Mutating a nanobody against a tRNA methyltransferase

The target is tRNA (guanine(46)-N(7))-methyltransferase from an Actinomycetes bacterium, possibly just one domain of it.

Target sequence: MAVASLDEVWIFFPDPWPKQREQSRRLLRPEVVAQLAEVLKPGGCIRLATDIEDYWRKSADIIASSGFFAAPTVGRPEWRIETVFEKRGNAAGLPAVDMSFERL

Starting nanobody, numbered sequentially along the chain: QVQLVESGGGSVQAGGSLRLSCAASGTTSSIAIMGWFRQAPGKEREGVAALLVEVEFPYYADSVKGRFTVSLDNAKNTVYLQMNSLKPEDTALYYCAASKGDSKHLLRPSAYDYWGQGTQVTVSA

Co-folded model of the target and the binder:
Amino acid sequence: MAVASLDEVWIFFPDPWPKQREQSRRLLRPEVVAQLAEVLKPGGCIRLATDIEDYWRKSADIIASSGFFAAPTVGRPEWRIETVFEKRGNAAGLPAVDMSFERL
Amino acid sequence: QVQLVESGGGSVQAGGSLRLSCAASGTTSSIAIMGWFRQAPGKEREGVAALLVEVEFPYYADSVKGRFTVSLDNAKNTVYLQMNSLKPEDTALYYCAASKGDSKHLLRPSAYDYWGQGTQVTVSA
Repeated sequence: MAVASLDEVWIFFPDPWPKQREQSRRLLRPEVVAQLAEVLKPGGCIRLATDIEDYWRKSADIIASSGFFAAPTVGRPEWRIETVFEKRGNAAGLPAVDMSFERL
Repeated sequence: QVQLVESGGGSVQAGGSLRLSCAASGTTSSIAIMGWFRQAPGKEREGVAALLVEVEFPYYADSVKGRFTVSLDNAKNTVYLQMNSLKPEDTALYYCAASKGDSKHLLRPSAYDYWGQGTQVTVSA
């Protein structure tokens, strides 16, 4: 994929699948974040949505510490419709977090 | 209407620790971000640490990462700055700041609407 060719990268993890080991056991590595920074346009962004707190905290720290992205903002954008699974998770005390990281 | 009062400043020798507090009062339920800033004589005010309040996500300047920790006690509407391994270059007047809006620039003073009066930290060699 060409350098600075993407506007956005979305990292949305489906909640119901039994193969969530990649989400819980595989953090965004610094080298992957650097690759995302290379393909994103300045002013583009990474959008992260997940209900796994350990994953988003560690991923957000790696992205924010990379030097390629601005500080995160929090909030579900109006175009990202809350899913049925997300509604069930909220009712069970497992809310999803939406974060956005702007490419510098 | 948000009021911020800092406390916990003082003098310490290099290598020491201090814990600053910022007590918030007023319409505090709408605060989105809180920050710590410092200003040494003859220098511009600089961001030290910040907190995305909703998710309690901390953000640090490179110069203090690993030495300073920001935290929140929601029940007391108080944000703390734990400062460890202090150096003489950390000497400054430290300010607490807050905003009801979010910002991509958490360490810029322009992101913040409410400010405390500051508490002095002095680190001697």

All structures and binding effects here are computed, and none has been measured.

In the first trial, introducing p.Phe57Pro + p.Asp102His is predicted to lower binding sharply. The binder's Phe57, in CDR2, rests against Ala60 and Asp61 on a target helix and Pro72 on a target loop, while its Asp102, in CDR3, only grazes the target's Val74. The variant has no reliable docked position. Proline removes the aromatic ring and constrains the backbone, a plausible cause, though the histidine may contribute. The starting design remains the incumbent.

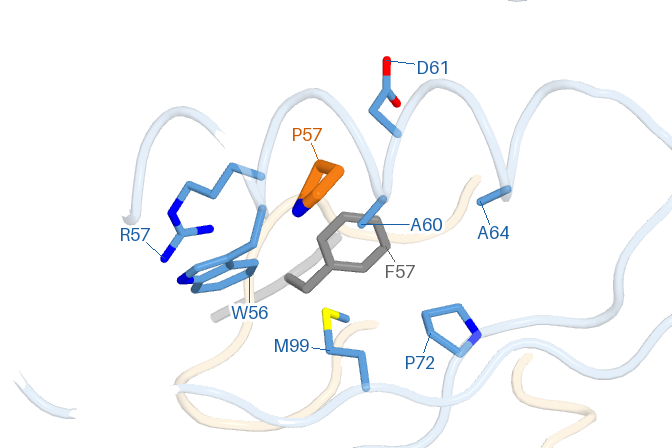
The binder's p.Phe57Pro on the earlier pose near target Ala60, Asp61 and Pro72, with the old side chain gray, the new one orange and target residues blue. Here and below, any dashes link polar atoms that lie close in one sampled model; some don't hold up in repeat predictions, and the text doesn't count them.

In trial 2, p.Leu52Glu + p.Phe57Trp appears highly detrimental to predicted binding. The binder's Leu52, also in CDR2, shares the target's Pro72 with Phe57, and no convincing complex forms once both change. Glutamate puts a charge against a nonpolar ring, while tryptophan needs more room than phenylalanine. This pair alone cannot separate the two effects, and neither mutation is kept.

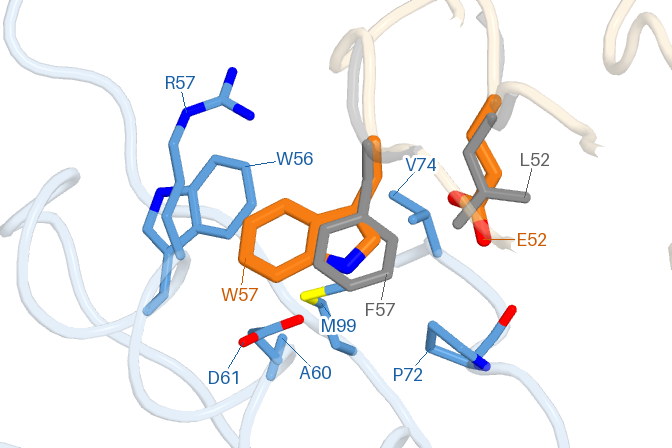
The mutations p.Leu52Glu + p.Phe57Trp on the earlier pose, near target Ala60, Pro72 and Val74.

Trial 3 tests p.Phe57Leu + p.Tyr59Phe, after which predicted binding is much weaker. The incumbent's Tyr59, in CDR2, lies across the target's Ala64 and Ala71. Both substitutions look conservative, yet the variant's placement is uncertain. Leucine may be a poor stand-in for a flat ring, or the tyrosine hydroxyl may matter in a way the contacts do not show.

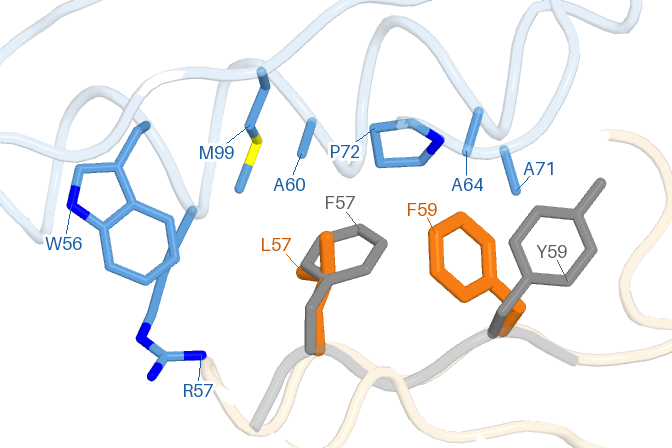
The mutations p.Phe57Leu + p.Tyr59Phe with target Ala60, Ala64, Ala71 and Pro72.

Introducing p.Phe57Arg + p.Tyr59Thr in trial 4 is expected to cut binding severely. Arginine could in principle pair with the target's Asp61, but no dependable pose emerges. Both rings covering this patch of alanines and proline are gone, and a flexible charged chain and a short polar one probably cover it poorly.

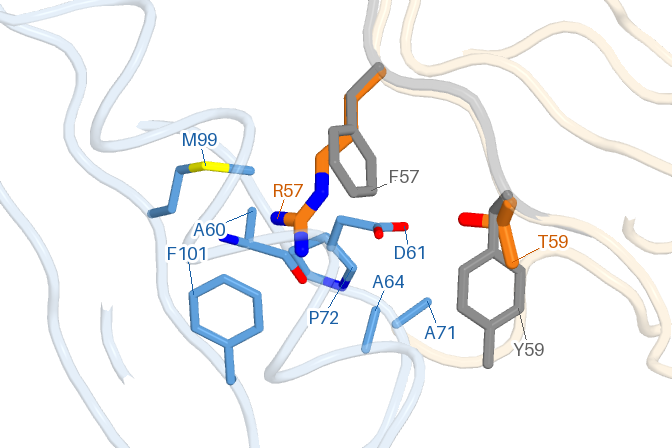
The mutations p.Phe57Arg + p.Tyr59Thr on the earlier pose, near target Asp61, Ala64, Ala71 and Pro72.

In trial 5, p.Phe57Leu + p.Lys104His appears very damaging to modelled binding. The binder's Lys104, in CDR3, makes a backbone-to-backbone hydrogen bond with the target's Ala71, leans on Thr73 and forms a salt bridge with Glu102. Histidine is shorter and mostly neutral, so it is unlikely to preserve that bridge. The variant does not dock convincingly, and since this has now happened twice with Leu57, suspicion also falls on the lost phenylalanine.

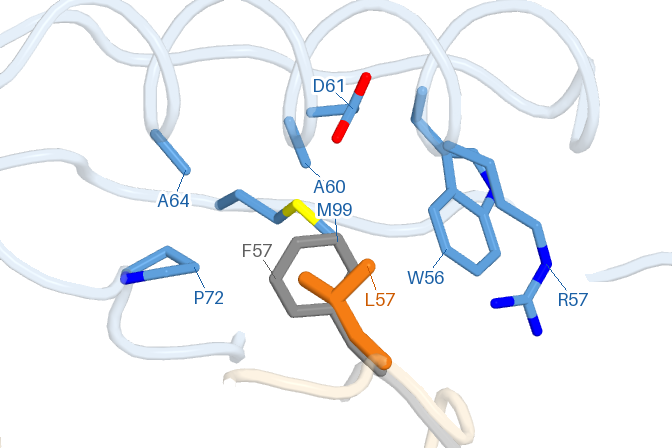
The mutation p.Phe57Leu with target Trp56, Ala60, Asp61 and Pro72.

Computed binding after p.Val55Thr + p.Asp102Gly, trial 6, is weaker. The binder's Val55, in CDR2, nestles against the target's Trp56, Val74 and Val97, and its backbone hydrogen-bonds to the target's Arg57. Threonine keeps that bond and the Trp56 contact but loses both valines, plausibly because a hydroxyl suits this greasy spot less well than a methyl. Gly102 merely brushes the target's Val74 and Gly75.

The pose also shifts. The binder's Leu52 moves from the target's Pro72 to Val74, its Phe57 trades the target's Asp61 for Trp56, its Glu54 reaches the target's Pro95, and its Glu56 loses a backbone hydrogen bond to the target's Arg57. Either mutation could drive this movement, and the incumbent stands.

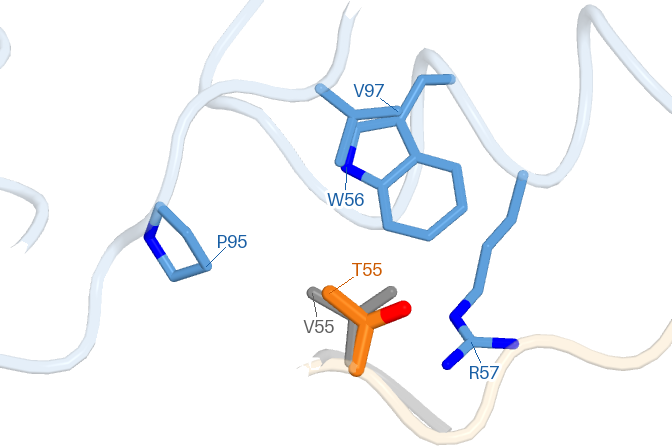
The mutation p.Val55Thr, with the old binder laid onto the new pose, near target Trp56, Arg57, Pro95 and Val97.

Trial 7 introduces p.Leu52Phe + p.Glu54Tyr, which is predicted to reduce binding greatly. In the incumbent, Leu52 sits on the target's Pro72 and Glu54 only skims the target's Val74. The variant finds no settled position. Two new aromatic rings may crowd this target loop or distort CDR2.

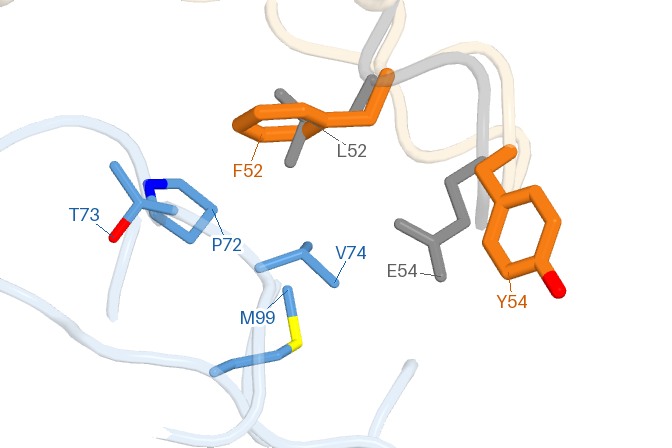
The mutations p.Leu52Phe + p.Glu54Tyr on the earlier pose, near target Pro72, Thr73 and Val74.

In trial 8, p.Phe57Val + p.Tyr59Leu appears strongly detrimental to predicted binding. Both side chains stay hydrophobic, but the complex can no longer be modelled with confidence. Greasiness alone seems insufficient, perhaps because smaller, branched groups cannot span the gap from the target's Ala60 and Ala64 to its Ala71 and Pro72.

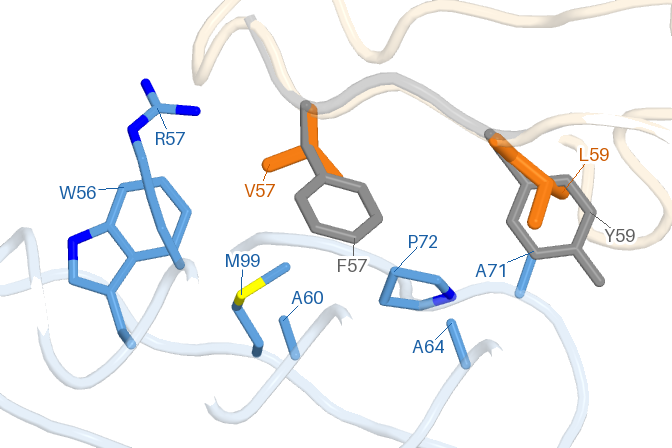
The mutations p.Phe57Val + p.Tyr59Leu on the earlier pose, near target Ala60, Ala64, Ala71 and Pro72.

Predicted binding after p.Tyr59Leu + p.Asp102Leu in trial 9 is far weaker. The binder keeps Phe57 this time and still lacks a credible pose. Because its Asp102 contributed so little contact, the loss of the Tyr59 ring over the target's Ala64 and Ala71 is the likelier cause, although Leu102 could be unsettling CDR3.

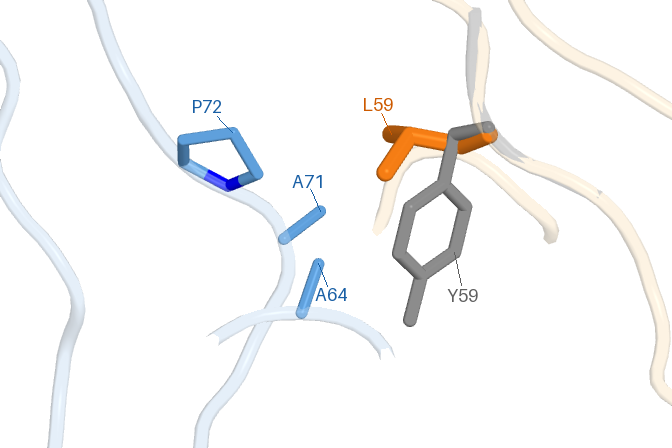
The mutation p.Tyr59Leu on the earlier pose, near target Ala64, Ala71 and Pro72.

Introducing p.Phe57Trp + p.Asp102Gln in trial 10 is predicted to raise binding. The binder's Trp57 keeps the target's Ala60 and Pro72, extends to Trp56 and Ala64, and hydrogen-bonds to Asp61, where phenylalanine only made packing contact. Indole offers both a broader face and an NH donor, which suits a nonpolar patch with an acid at its edge. The binder's Gln102, longer than aspartate and neutral, settles against the target's Thr73 and Val74 and hydrogen-bonds to the Val74 backbone.

Both mutations add contacts, so the credit cannot be divided. The gain comes despite the binder's Leu52 easing off the target's Pro72 and its Tyr59 leaving Ala71. This variant becomes the incumbent, and it suggests that Glu52 was the main problem in trial 2.

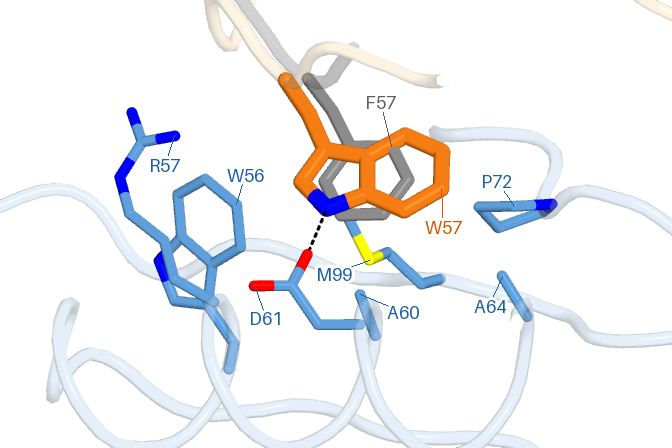
The mutation p.Phe57Trp with target Trp56, Ala60, Asp61, Ala64 and Pro72.

In trial 11, p.Trp57Tyr + p.Lys104Pro appears roughly inconsequential for predicted binding. The binder's Tyr57 keeps the target's Trp56, Ala60 and Pro72, swaps Ala64 for Met99, and hydrogen-bonds to Asp61 as well as to the backbone of Ala60 and Asp61. Its Pro104 gives up the salt bridge to the target's Glu102 but touches Thr73 and retains the backbone bond to Ala71, which must use the carbonyl, since proline has no NH. The binder's Leu52 and Tyr59 regain their earlier contacts.

Another aromatic donor therefore seems acceptable at binder position 57, and the salt bridge looks dispensable here, though gains may be offsetting losses. The incumbent keeps Trp57 and Lys104.

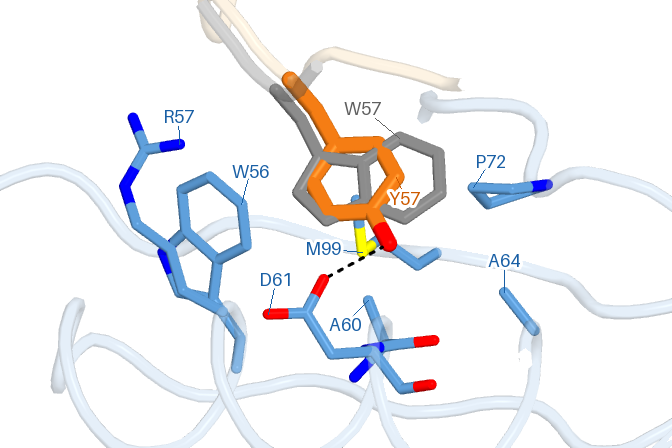
The mutation p.Trp57Tyr with target Trp56, Ala60, Asp61, Pro72 and Met99.

Modelled binding after p.Leu52Pro + p.Gln102Asp, trial 12, is much weaker, with no trustworthy pose. Returning to aspartate probably forfeits the hold that the binder's Gln102 has on the target's Thr73 and Val74. Yet the starting design docked with Asp102, which casts suspicion on the proline. The binder's Leu52 hardly reaches the target's Pro72 and Val74, so any harm may come through the shape of CDR2.

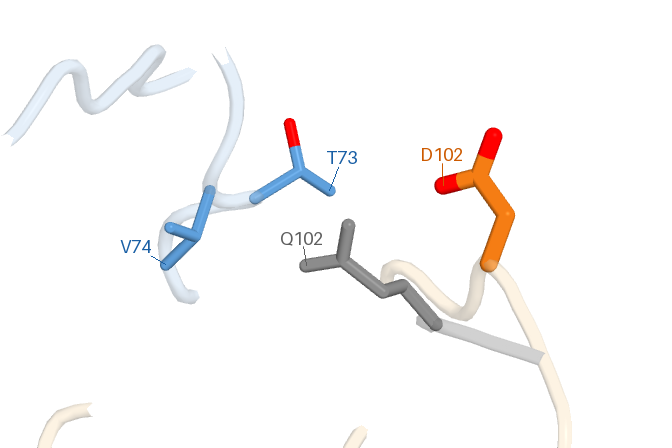
The mutation p.Gln102Asp on the earlier pose, near target Thr73 and Val74.

Introducing p.Leu52Ile + p.Glu56Arg in trial 13 is expected to strengthen binding. The binder's Ile52 sits firmly on the target's Pro72 and Val74, which leucine only brushed, so branching nearer the backbone seems to fit this spot. The binder's Arg56 makes the same backbone hydrogen bond to the target's Arg57 as glutamate did, and the contacts show no role for the charge reversal. The isoleucine is the more visible explanation, but it is not tested alone. Both mutations pass into the new incumbent.

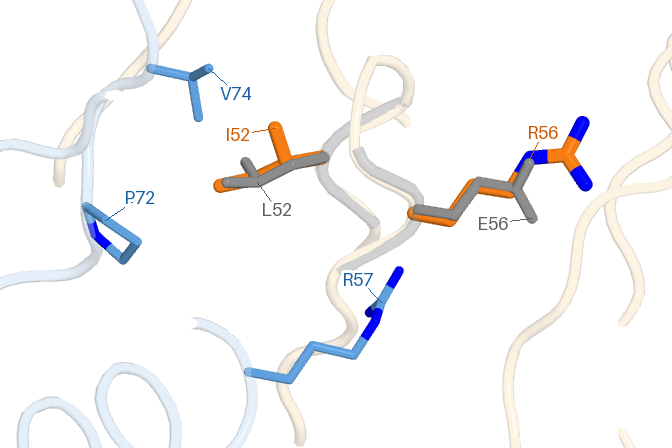
The mutations p.Leu52Ile + p.Glu56Arg with target Arg57, Pro72 and Val74.

In trial 14, p.Trp57Thr + p.Ser103Pro appears severely detrimental to computed binding, and the docking becomes unreliable. Threonine can donate a hydrogen bond, but it is too small to cover the target's Trp56, Ala60, Ala64 and Pro72 as the binder's tryptophan does. The binder's Ser103 makes only glancing contact with the target's Pro72, though proline there could also bend CDR3 out of place.

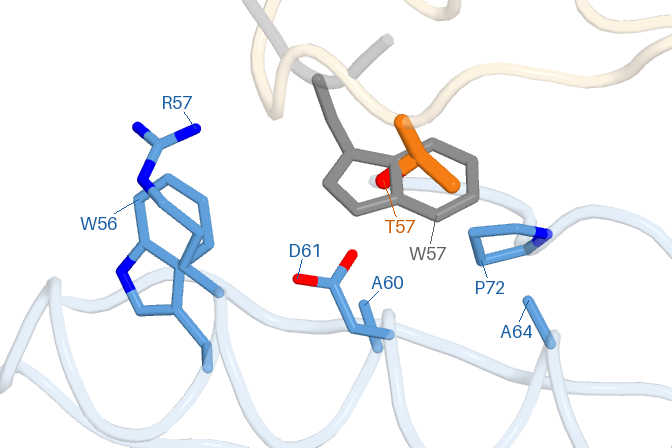
The mutation p.Trp57Thr with target Trp56, Ala60, Asp61, Ala64 and Pro72.

Trial 15 brings p.Glu54Asn + p.Leu106Phe, after which predicted binding is far weaker. The incumbent's Glu54 scarcely meets the target's Val74, while its Leu106, in CDR3, rests on the target's Ala71. No clear pose survives. Phenylalanine may be too bulky for that spot, but the contacts do not settle which mutation is responsible.

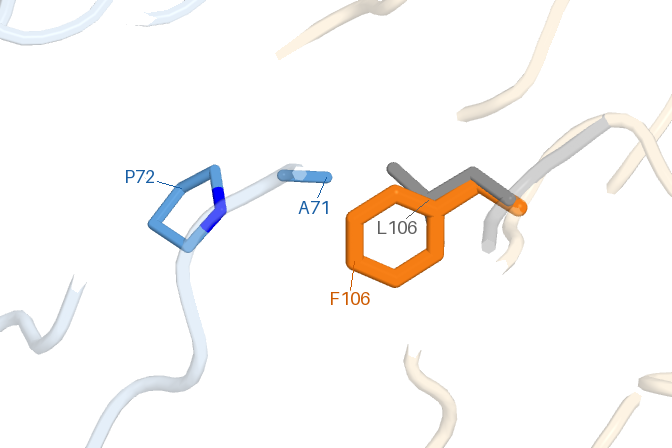
The mutation p.Leu106Phe on the earlier pose, near target Ala71 and Pro72.

Introducing p.Ser103Ala + p.Leu106Asp in trial 16 is predicted to lower binding substantially. The binder's Ala103 gains packing and a backbone-to-backbone hydrogen bond with the target's Val74, but its Asp106 makes no lasting contact where leucine covered Ala71. In CDR2, Ile52 loses the target's Pro72, and Trp57 picks up the target's Met99 while losing Ala64 and the Asp61 hydrogen bond. One reading is that a charge in place of a nonpolar support loosens the wider interface, outweighing the new bond. The incumbent is unchanged.

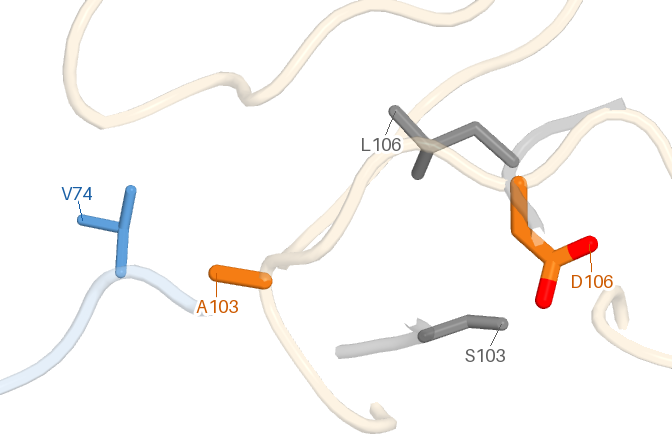
The mutations p.Ser103Ala + p.Leu106Asp, with the old binder laid onto the new pose, near target Val74.

In trial 17, p.Ile52Tyr + p.Leu106Phe appears highly unfavorable for predicted binding. Rings replace the binder's aliphatic contacts with the target's Pro72, Val74 and Ala71, and the variant cannot be placed with confidence. This echoes the variants carrying Phe52 or Phe106 and suggests limited room along the target loop, though neither position is tested alone.

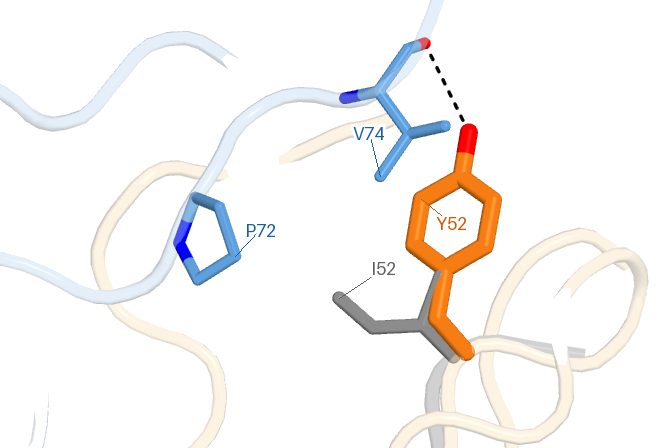
The mutation p.Ile52Tyr with target Pro72 and Val74.

The best design overall is the incumbent from trial 13, carrying p.Leu52Ile + p.Glu56Arg + p.Phe57Trp + p.Asp102Gln. It is predicted to bind far better than the starting nanobody, with moderate confidence in the modelled interface.

Final sequence: QVQLVESGGGSVQAGGSLRLSCAASGTTSSIAIMGWFRQAPGKEREGVAALIVEVRWPYYADSVKGRFTVSLDNAKNTVYLQMNSLKPEDTALYYCAASKGQSKHLLRPSAYDYWGQGTQVTVSA

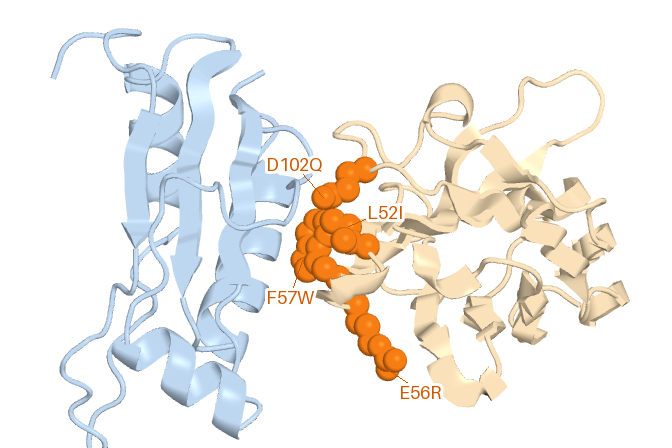
The whole final complex, with the target pale blue, the binder pale orange and the side chains that differ from the start as orange spheres.

The predictions favor a binder that covers the nonpolar surface between the target's helix, from Trp56 to Ala64, and its loop, from Ala71 to Val74. Central to this is a large aromatic at binder position 57 that can hydrogen-bond to the target's Asp61: tryptophan, or tyrosine in the one pairing tried. Around it they favor the binder's Tyr59 over the target's Ala64, and aliphatic side chains at three sites: Ile52 on the target's Pro72 and Val74, Val55 against the target's Trp56, Val74 and Val97, and Leu106 on the target's Ala71.

The favored polar contacts mostly involve backbone. Binder positions 55 and 56 bond through their main chain to the target's Arg57, the binder's Gln102 reaches the backbone of the target's Val74, and binder position 104 pairs backbone to backbone with the target's Ala71, its salt bridge apparently optional. With the caution that every mutation was tested in a pair, the predictions argue against nonaromatic residues at binder position 57, replacing Tyr59, a polar group at 55, proline at 52, and aromatic rings or acidic side chains at 52 and 106.